# Tuning an antibody Fv against a BclA C-terminal domain-containing protein

The target is a BclA C-terminal domain-containing protein.

Target sequence: MGMKTIGRFTYDNATVSAVAAGEAIPVPNITVSTGCISCDGKNITINKPGVYEILCNFTFTATATGPIETQMYRGGNPIPGAHAVDTATTIGNYTSQAFHAVVTVPCNAPQAIINVKANYDTSVRVANIIVIKVA

Starting Fv, with heavy (H:) and light (L:) chains each numbered sequentially: VH: EVQLVESGGGLIQPGGSLRLSCAASGLSIRYNFISWVRQAPGKGLEWVSVIRHEAPDLYADSVKGRFTISRDNSKNTLYLQMNSLRAEDTAVYYCARFTLYSASWGQGTLVTVSS VL: DIQMTQSPSSLSASVGDRVTITCQASQDITSDVNWYQQKPGKAPKLLIYDTSRLATGVPSRFSGSGSGTDFTFTISSLQPEDIATYYCQQSYNSPRTFGQGTRLEIK

This is the structural model for those sequences.
């Protein structure tokens, strides 16, 4: 039985975190981290080849009507399907988004940098990103 | 469509005060991050200030203590109060709003600080 | 604040030439660089966001590359309408800071 490589990175605070459009959503709390998965508070670095499942969920505050939209990136490129969009219609409501991706880190390029960016200005109540090596 | 229109520029003496306005349509200024960016004649773009929702406003070091960014939500208008003006504050002042994949700029308003 | 150091400060090239402009960040900003074109008397126009992605309506002769601290903006075949000043901008942290600009002229 092999131990799985896993990382879990979070933000969970009653004081919301402002996120400017194009900035990575903060996940400064490291709850689980191996030597091959690390995080600088926004960007998760995978440093060994393999196949990784990446799961995430977020709760945003709707402080105005308008779009709340997020996208997972690998090295600045959007990961297809790792994306969520909503339109806030009521100020003060929470909006939650969840999605995941599978990323292959090849032997000849043994690093991937993962983050989730907000496409529009928003405020984060909860962020949670889990990275699991599955092969 | 987002539109931003600056006004309030003009000629002012050193030490004077001036208030710039940025009227917005197509977005709510209450909840968006909106920046003032200036450009001195013949020079590059210089970020000046940003108003943020539920976070402290930010200022360039060159204007801290002299400039104050604010908004009037009922008029959907952003302001830049400029006090203790200096010759080096002479510039075209733009308001700007950024998303991940787009930028909206006003046409700019000229502020000239000279004796 | 993150400083963006852009080079060259000016350059001249002929129509059809490949033009390259570079920008260096004072810290690792992953891929969070945007490129703007500004023509005299006009507000800046976004060309490239997130290092390499074209903004809507931007011709494919414009491109960008890089990561970390070193970024490159390229015009593959210079056209007369490309006379402008070009700026890099980081979007990694607020405030979004700009490079000093590169003035591009046609020979």
């Amino acid at each position: 039985m092999g131990m799985k490589t896993i990382g879990r990175f979070t933000y969970d605070n009653a004081t919301v975190s402002a996120v400017a459009a194009g900035e990575a959503i903060p996940v400064p709390n490291i709850t689980v981290s191996t030597g091959c998965i690390s995080c600088d508070g926004k960007n998760i670095t995978i440093n060994k080849p393999g196949v990784y499942e990446i799961l995430c969920n977020f709760t945003f505050t709707a402080t105005a009507t308008g779009p709340i939209e997020t996208q997972m990136y690998r090295g600045g490129n959007p990961i297809p399907g790792a994306h969520a969009v909503d339109t806030a219609t009521t100020i003060g409501n929470y909006t939650s988004q969840a999605f995941h991706a599978v990323v292959t880190v090849p032997c000849n390029a043994p690093q991937a940098i993962i983050n989730v960016k907000a496409n529009y200005d928003t405020s984060v109540r909860v962020a949670n990103i889990i990275v699991i090596k599955v092969a | 469509e987002v539109q931003l229109v600056e006004s309030g520029g003009g000629l002012i003496q050193p030490g004077g005060s001036l208030r710039l306005s940025c009227a917005a349509s197509g977005l709510s200024i209450r909840y968006n991050f909106i920046s003032w960016v200036r450009q001195a004649p013949g020079k590059g773009l210089e970020w000046v200030s940003v108003i943020r929702h539920e976070a402290p406003d930010l200022y360039a070091d060159s204007v801290k203590g002299r400039f104050t960014i604010s908004r009037d939500n009922s008029k959907n208008t952003l302001y830049l109060q400029m006090n203790s003006l200096r010759a080096e504050d002479t510039a075209v002042y733009y308001c700007a709003r950024f998303t991940l994949y787009s930028a909206s700029w006003g046409q700019g308003t000229l502020v000239t600080v000279s004796s | 604040d993150i400083q963006m150091t852009q080079s060259p400060s000016s350059l001249s090239a002929s129509v059809g030439d490949r033009v390259t402009i570079t920008c260096q960040a004072s810290q690792d900003i992953t891929s969070d660089v945007n490129w703007y074109q500004q023509k005299p008397g006009k507000a800046p126009k976004l060309l490239i966001y997130d290092t390499s992605r074209l903004a809507t309506g931007v011709p494919s002769r414009f491109s960008g590359s890089g990561s970390g601290t070193d970024f490159t903006f390229t015009i593959s075949s210079l056209q007369p309408e490309d006379i402008a000043t070009y700026y890099c901008q980081q979007s990694y942290n607020s405030p979004r800071t700009f490079g000093q600009g590169t003035r591009l002229e046609i020979k």

All structures and binding outcomes here are computed predictions, and none comes from an assay.

## 1. Variant L:R96L

L:R96L — predicted call: much worse than the baseline, our best design so far. L:Arg96, in CDR-L3, hydrogen-bonds to the backbone of Ala21 in a target loop (unprefixed residues are always the target's). Leucine is shorter and has no side-chain donor, and the variant cannot be placed reliably on the target. We infer that this backbone needs a polar partner, so arginine stays.

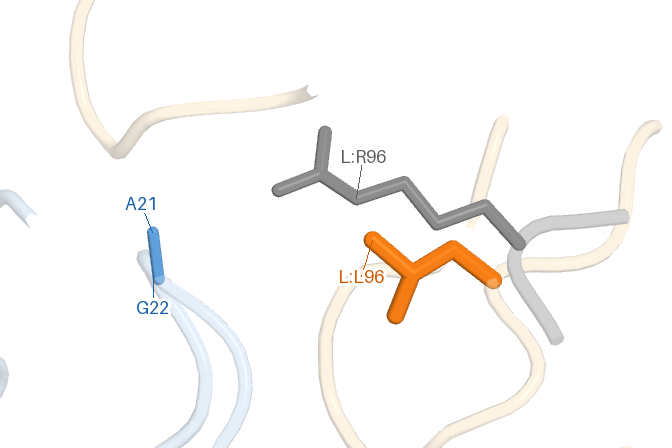
L:R96L beside Ala21 and Gly22, with the old side chain gray, the new one orange and the target's residues blue. Dashes in these pictures mark polar contacts in a single prediction; the text follows the consensus of the predictions, so the two can differ.

## 2. Variant H:T99W

Seemingly, the H:T99W variant's predicted affinity is far lower than the baseline's. H:Thr99, in CDR-H3, rests against Tyr120. With tryptophan, no dependable binding arrangement emerges. The large indole ring probably needs more room than this spot offers, and we keep threonine.

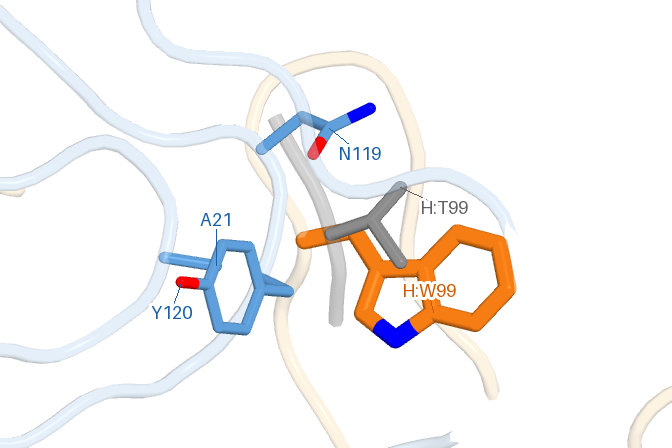
H:T99W near the target's Ala21, Asn119 and Tyr120.

## 3. Variant L:N93W

Carrying L:N93W, the binder is severely impaired in predicted binding. L:Asn93, in CDR-L3, hydrogen-bonds to Lys42, a natural job for an amide oxygen. Tryptophan has no comparable acceptor and is much bulkier. Either could be the cause, but the modelled complex is too uncertain to tell. Asparagine remains.

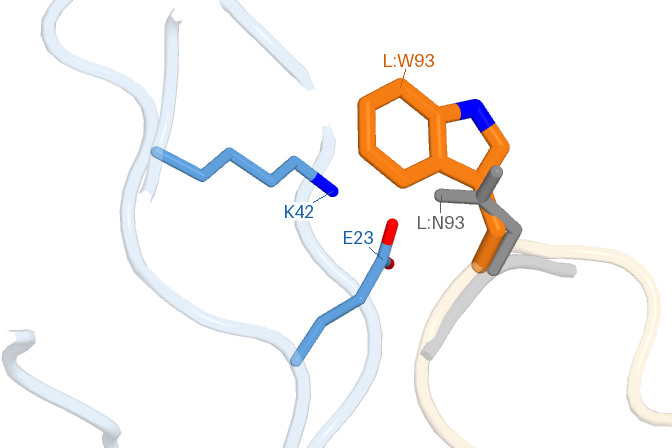
L:N93W near the target's Glu23 and Lys42.

## 4. Variant H:L100N, L:D32Q, L:Y92D

Under H:L100N, L:D32Q and L:Y92D together, computed affinity goes down sharply. In the baseline, H:Leu100 of CDR-H3 lies against Gly22 and Asn119 and makes a backbone-to-backbone hydrogen bond with Asn119. L:Asp32 of CDR-L1 forms a salt bridge with Lys117, on a target strand. L:Tyr92 of CDR-L3 hydrogen-bonds to Asn43 and, through the backbone, to Lys42.

The variant gives up a nonpolar side chain, the salt bridge's negative charge and an aromatic ring all at once, and has no trustworthy docked position. We cannot apportion the blame, and all three changes are dropped.

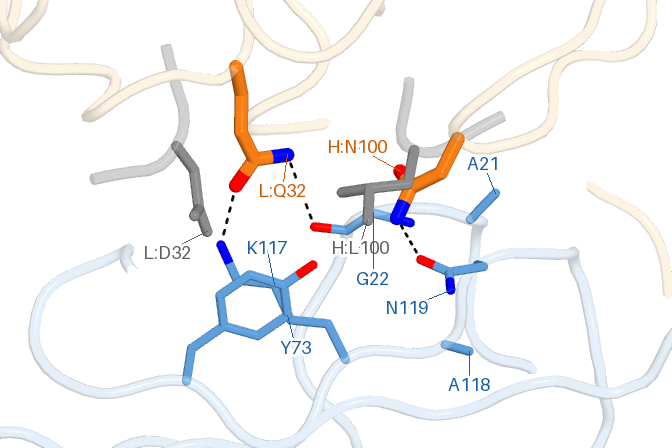
H:L100N and L:D32Q among the target's Ala21, Gly22, Tyr73, Lys117, Ala118 and Asn119.

## 5. Variant H:L100P

Modelled binding, given H:L100P, drops steeply. This time H:Leu100 changes alone, and again the binder's placement is unresolved. Proline lacks a backbone NH and restricts the loop's shape, so it may disrupt the main-chain pairing with Asn119. It also removes the leucine side chain, which every variant lacking it may miss. Leucine stays.

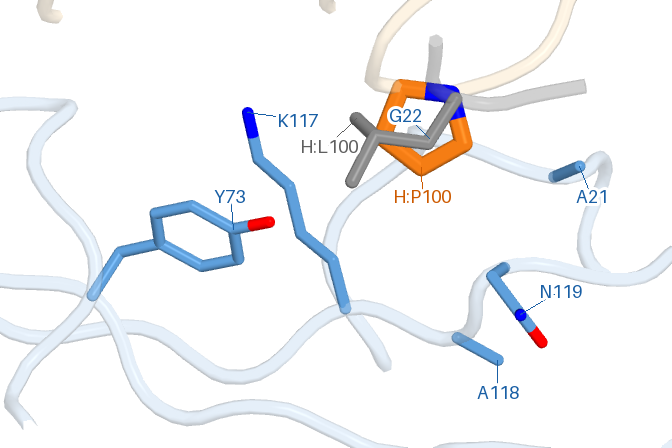
H:L100P with the target's Ala21, Gly22, Tyr73, Lys117, Ala118 and Asn119.

## 6. Variant H:E54A

Predicted binding verdict, H:E54A in the binder: about steady. H:Glu54, in CDR-H2, leans on Val16, whereas alanine only grazes Val16, Ala18 and Ser123. Removing the charge and most of the side chain costs little, which suggests that this contact is peripheral. With no gain, the baseline stands.

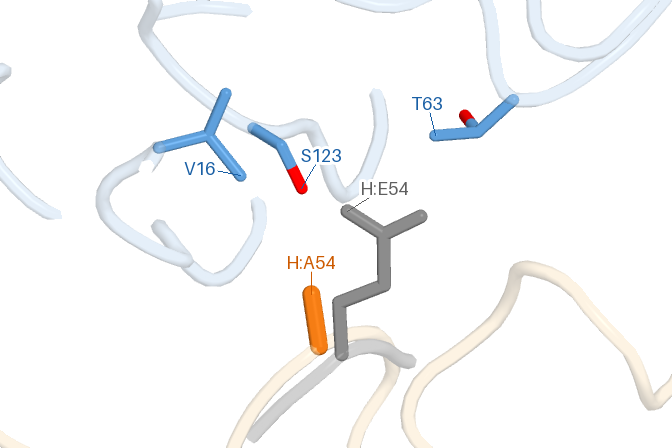
H:E54A near the target's Val16, Thr63 and Ser123.

## 7. Variant H:E54L

H:E54L — predicted call: no real difference. Leucine keeps the contact with Val16, while elsewhere the backbone hydrogen bond between L:Ser94 and Glu23 disappears. A hydrophobic residue might seem the better neighbor for valine, yet glutamate, alanine and leucine all fare alike. The position appears tolerant, and glutamate stays.

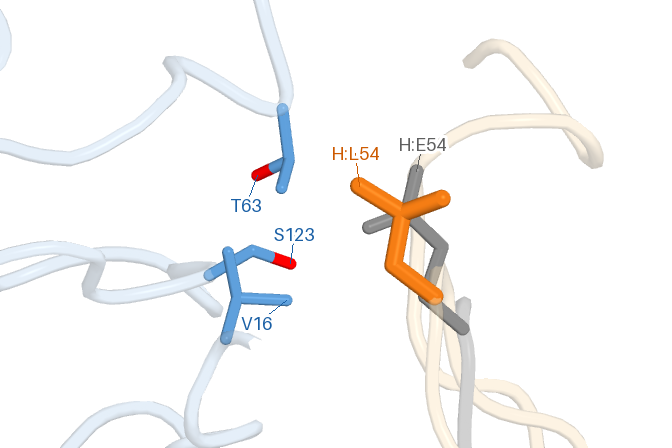
H:E54L near the target's Val16, Thr63 and Ser123.

## 8. Variant H:Y31F, H:F33R, H:L100A

With H:Y31F, H:F33R and H:L100A, the variant's computed affinity seems far lower than the baseline's. In CDR-H1, H:Tyr31 sits against Thr63 and Ile91. H:Phe33 covers Ala18, Val19, Ala20 and Asp121, and has a backbone hydrogen bond to Asp121.

The changes remove the tyrosine hydroxyl, bring a charge to a largely nonpolar patch and shorten the residue facing Gly22 and Asn119. No credible complex results. The last two look chemically more disruptive, but this variant cannot separate them, and none is kept.

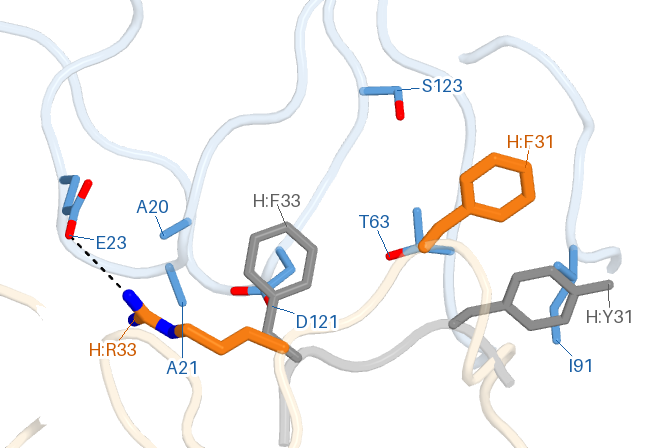
H:F33R and H:Y31F with the target's Ala20, Ala21, Glu23, Thr63, Ile91, Asp121 and Ser123.

## 9. Variant H:F33S

Carrying H:F33S, the binder is greatly impaired in predicted binding. Its position on the target becomes uncertain. Serine could in principle retain the backbone bond to Asp121, but it cannot cover Ala18, Val19 and Ala20 as a phenyl ring does. This patch probably needs a broad nonpolar face, which arginine also fails to supply. Phenylalanine stays.

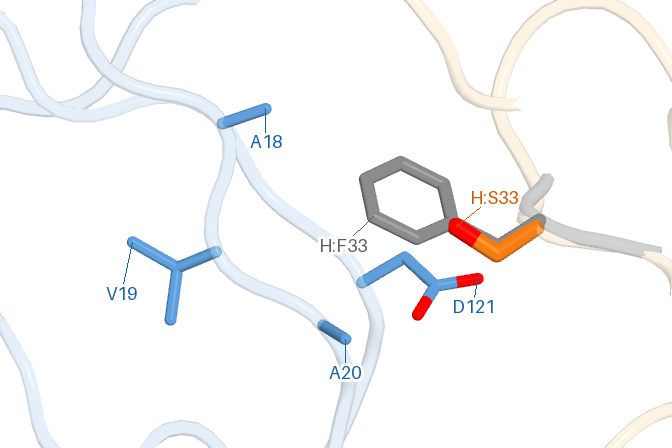
H:F33S, with the variant laid onto the earlier design's pose, beside Ala18, Val19, Ala20 and Asp121.

## 10. Variant L:S94T

Under L:S94T, predicted affinity goes up substantially. L:Ser94, in CDR-L3, hydrogen-bonds to Glu23 through both backbone and side chain, and threonine does the same. The contacts therefore do not explain the gain. One possibility is that the branched side chain steadies the loop while preserving a hydroxyl for the carboxylate. This variant becomes the baseline.

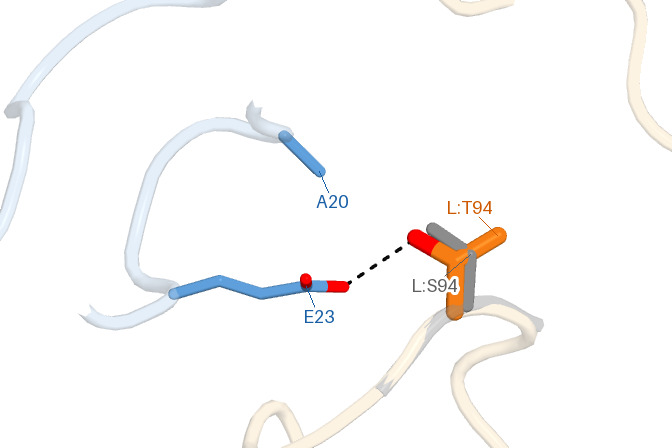
L:S94T beside the target's Ala20 and Glu23.

## 11. Variant H:N32K

Computed binding, given H:N32K, drops below that of the new baseline. H:Asn32, in CDR-H1, just brushes Asp121, and lysine makes similarly faint contact with Thr63, Ala64 and Asp121.

The larger shifts occur elsewhere. H:Glu54 gains a hydrogen bond to Ser123, H:Arg97 a salt bridge with Asp121, and L:Thr30 a contact with Asn43. Meanwhile, CDR-H3 loses the H:Thr99 contact with Tyr120, the H:Leu100 backbone bond with Asn119 and the H:Tyr101 hydrogen bond to Tyr120. The new interactions apparently do not pay for the rearrangement, and asparagine stays.

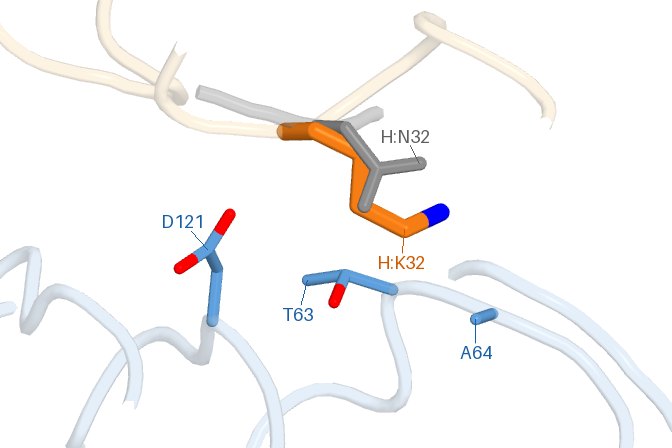
H:N32K near the target's Thr63, Ala64 and Asp121.

## 12. Variant L:T30I

Predicted binding verdict, L:T30I in the binder: greatly improved. L:Thr30, in CDR-L1, only skims Asn43 and Ile113, whereas isoleucine settles against Gly75. Glycine has no side chain, so a nonpolar group can approach its backbone closely, which plausibly accounts for the gain. The hydrogen bond from H:Tyr101 to Tyr120 is lost, suggesting that it is dispensable. L:Ile30 joins L:Thr94 in the baseline.

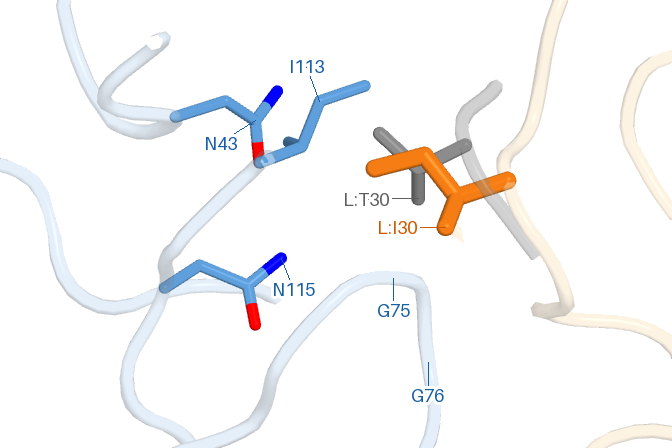
L:T30I among the target's Asn43, Gly75, Gly76, Ile113 and Asn115.

## 13. Variant H:I29V

H:I29V — predicted call: essentially no difference. Although this position belongs to CDR-H1, neither residue keeps up any contact with the target. Trimming one carbon presumably leaves the loop much as it was. The baseline keeps isoleucine.

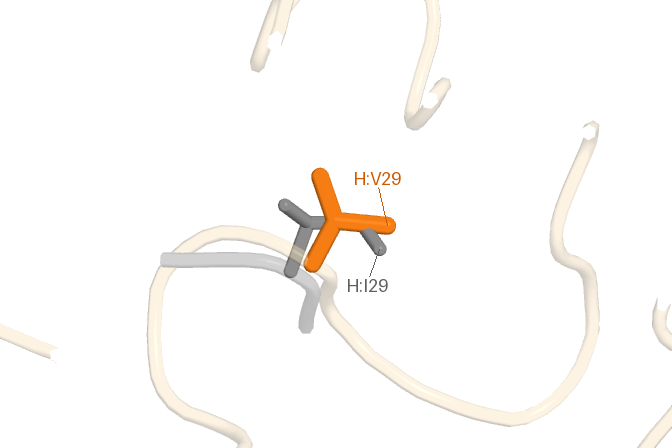
H:I29V, with no target residue close enough to be drawn.

## 14. Variant H:N32K

Tried on the current baseline, the H:N32K variant's predicted affinity again seems lower. H:Asn32 now hydrogen-bonds to the backbone of Thr63. Lysine keeps that bond and adds contact with Ala64, while H:Arg97 gains a salt bridge with Asp121 and H:Leu100 meets Gly22.

These contacts do not explain the decline. The CDR-H3 losses of variant 11 do not recur, so they cannot be the general cause. Burying a long, flexible, charged side chain may carry a cost in both settings. Asparagine is retained.

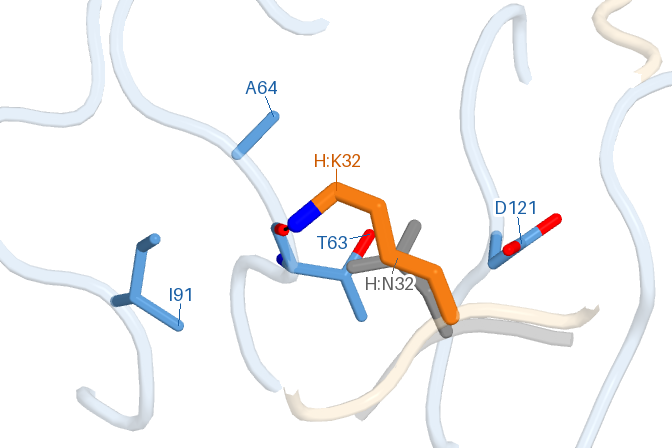
H:N32K near the target's Thr63, Ala64, Ile91 and Asp121.

## 15. Variant H:R30E, H:D57P, H:Y101F

Carrying H:R30E, H:D57P and H:Y101F, the binder is improved in predicted binding. Position H:30 in CDR-H1 and position H:57 in CDR-H2 have no lasting target contact before or after. In CDR-H3, H:Tyr101 lies against Asn119 and hydrogen-bonds to it. Phenylalanine gives up that bond and rests against both Asn119 and Tyr120.

The ring may matter more here than the hydroxyl, but the other changes could act through charge or loop shape, so none gets individual credit. All three are carried forward.

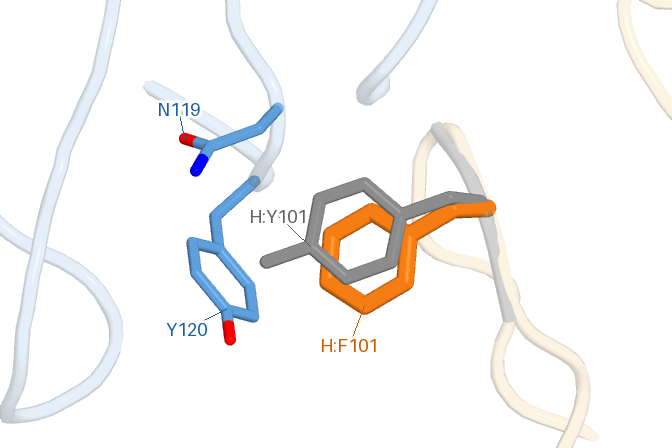
H:Y101F beside the target's Asn119 and Tyr120.

## What this target wants from a binder

The best design combines L:S94T, L:T30I, H:R30E, H:D57P and H:Y101F. It is predicted to bind far better than the starting Fv, through a confidently modelled interface.

Final sequence: VH: EVQLVESGGGLIQPGGSLRLSCAASGLSIEYNFISWVRQAPGKGLEWVSVIRHEAPPLYADSVKGRFTISRDNSKNTLYLQMNSLRAEDTAVYYCARFTLFSASWGQGTLVTVSS VL: DIQMTQSPSSLSASVGDRVTITCQASQDIISDVNWYQQKPGKAPKLLIYDTSRLATGVPSRFSGSGSGTDFTFTISSLQPEDIATYYCQQSYNTPRTFGQGTRLEIK

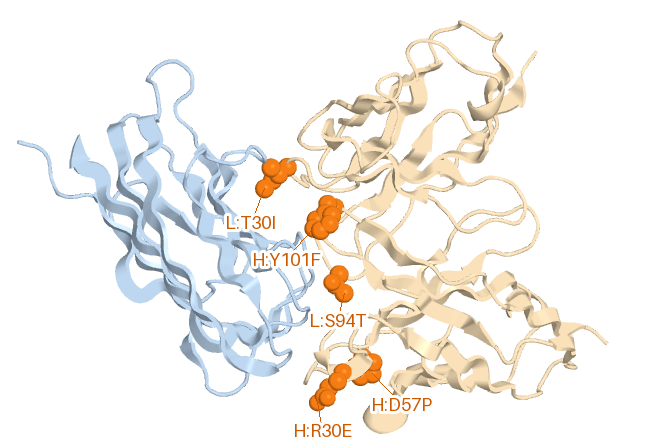
The final complex, with the target pale blue, the binder pale orange and side chains that differ from the start as orange spheres.

On the heavy chain, the predictions favor a broad nonpolar ring at H:33 over Ala18, Val19 and Ala20. Along Asn119 and Tyr120, they favor compact H:Thr99 and H:Leu100 with its backbone bond intact. An aromatic ring at H:101 completes that contact, with phenylalanine supported only as part of a combination. H:Asn32 is preferred to lysine beside Thr63.

On the light chain, they favor mostly polar partners: L:Arg96 for the Ala21 backbone, L:Asn93 for Lys42 and L:Thr94 for Glu23. The exception is nonpolar L:Ile30 against Gly75. L:Asp32 at Lys117, L:Tyr92 at Lys42 and Asn43, and H:Tyr31 at Thr63 and Ile91 persist in the final interface, though none is tested alone.

The predictions disfavor tryptophan at H:99 or L:93, proline at H:100, serine at H:33 and leucine at L:96, while the changes tried at H:54 and H:29 matter little. The largest predicted gains come from modest changes that preserve existing hydrogen-bonding chemistry or turn a glancing contact into a close fit.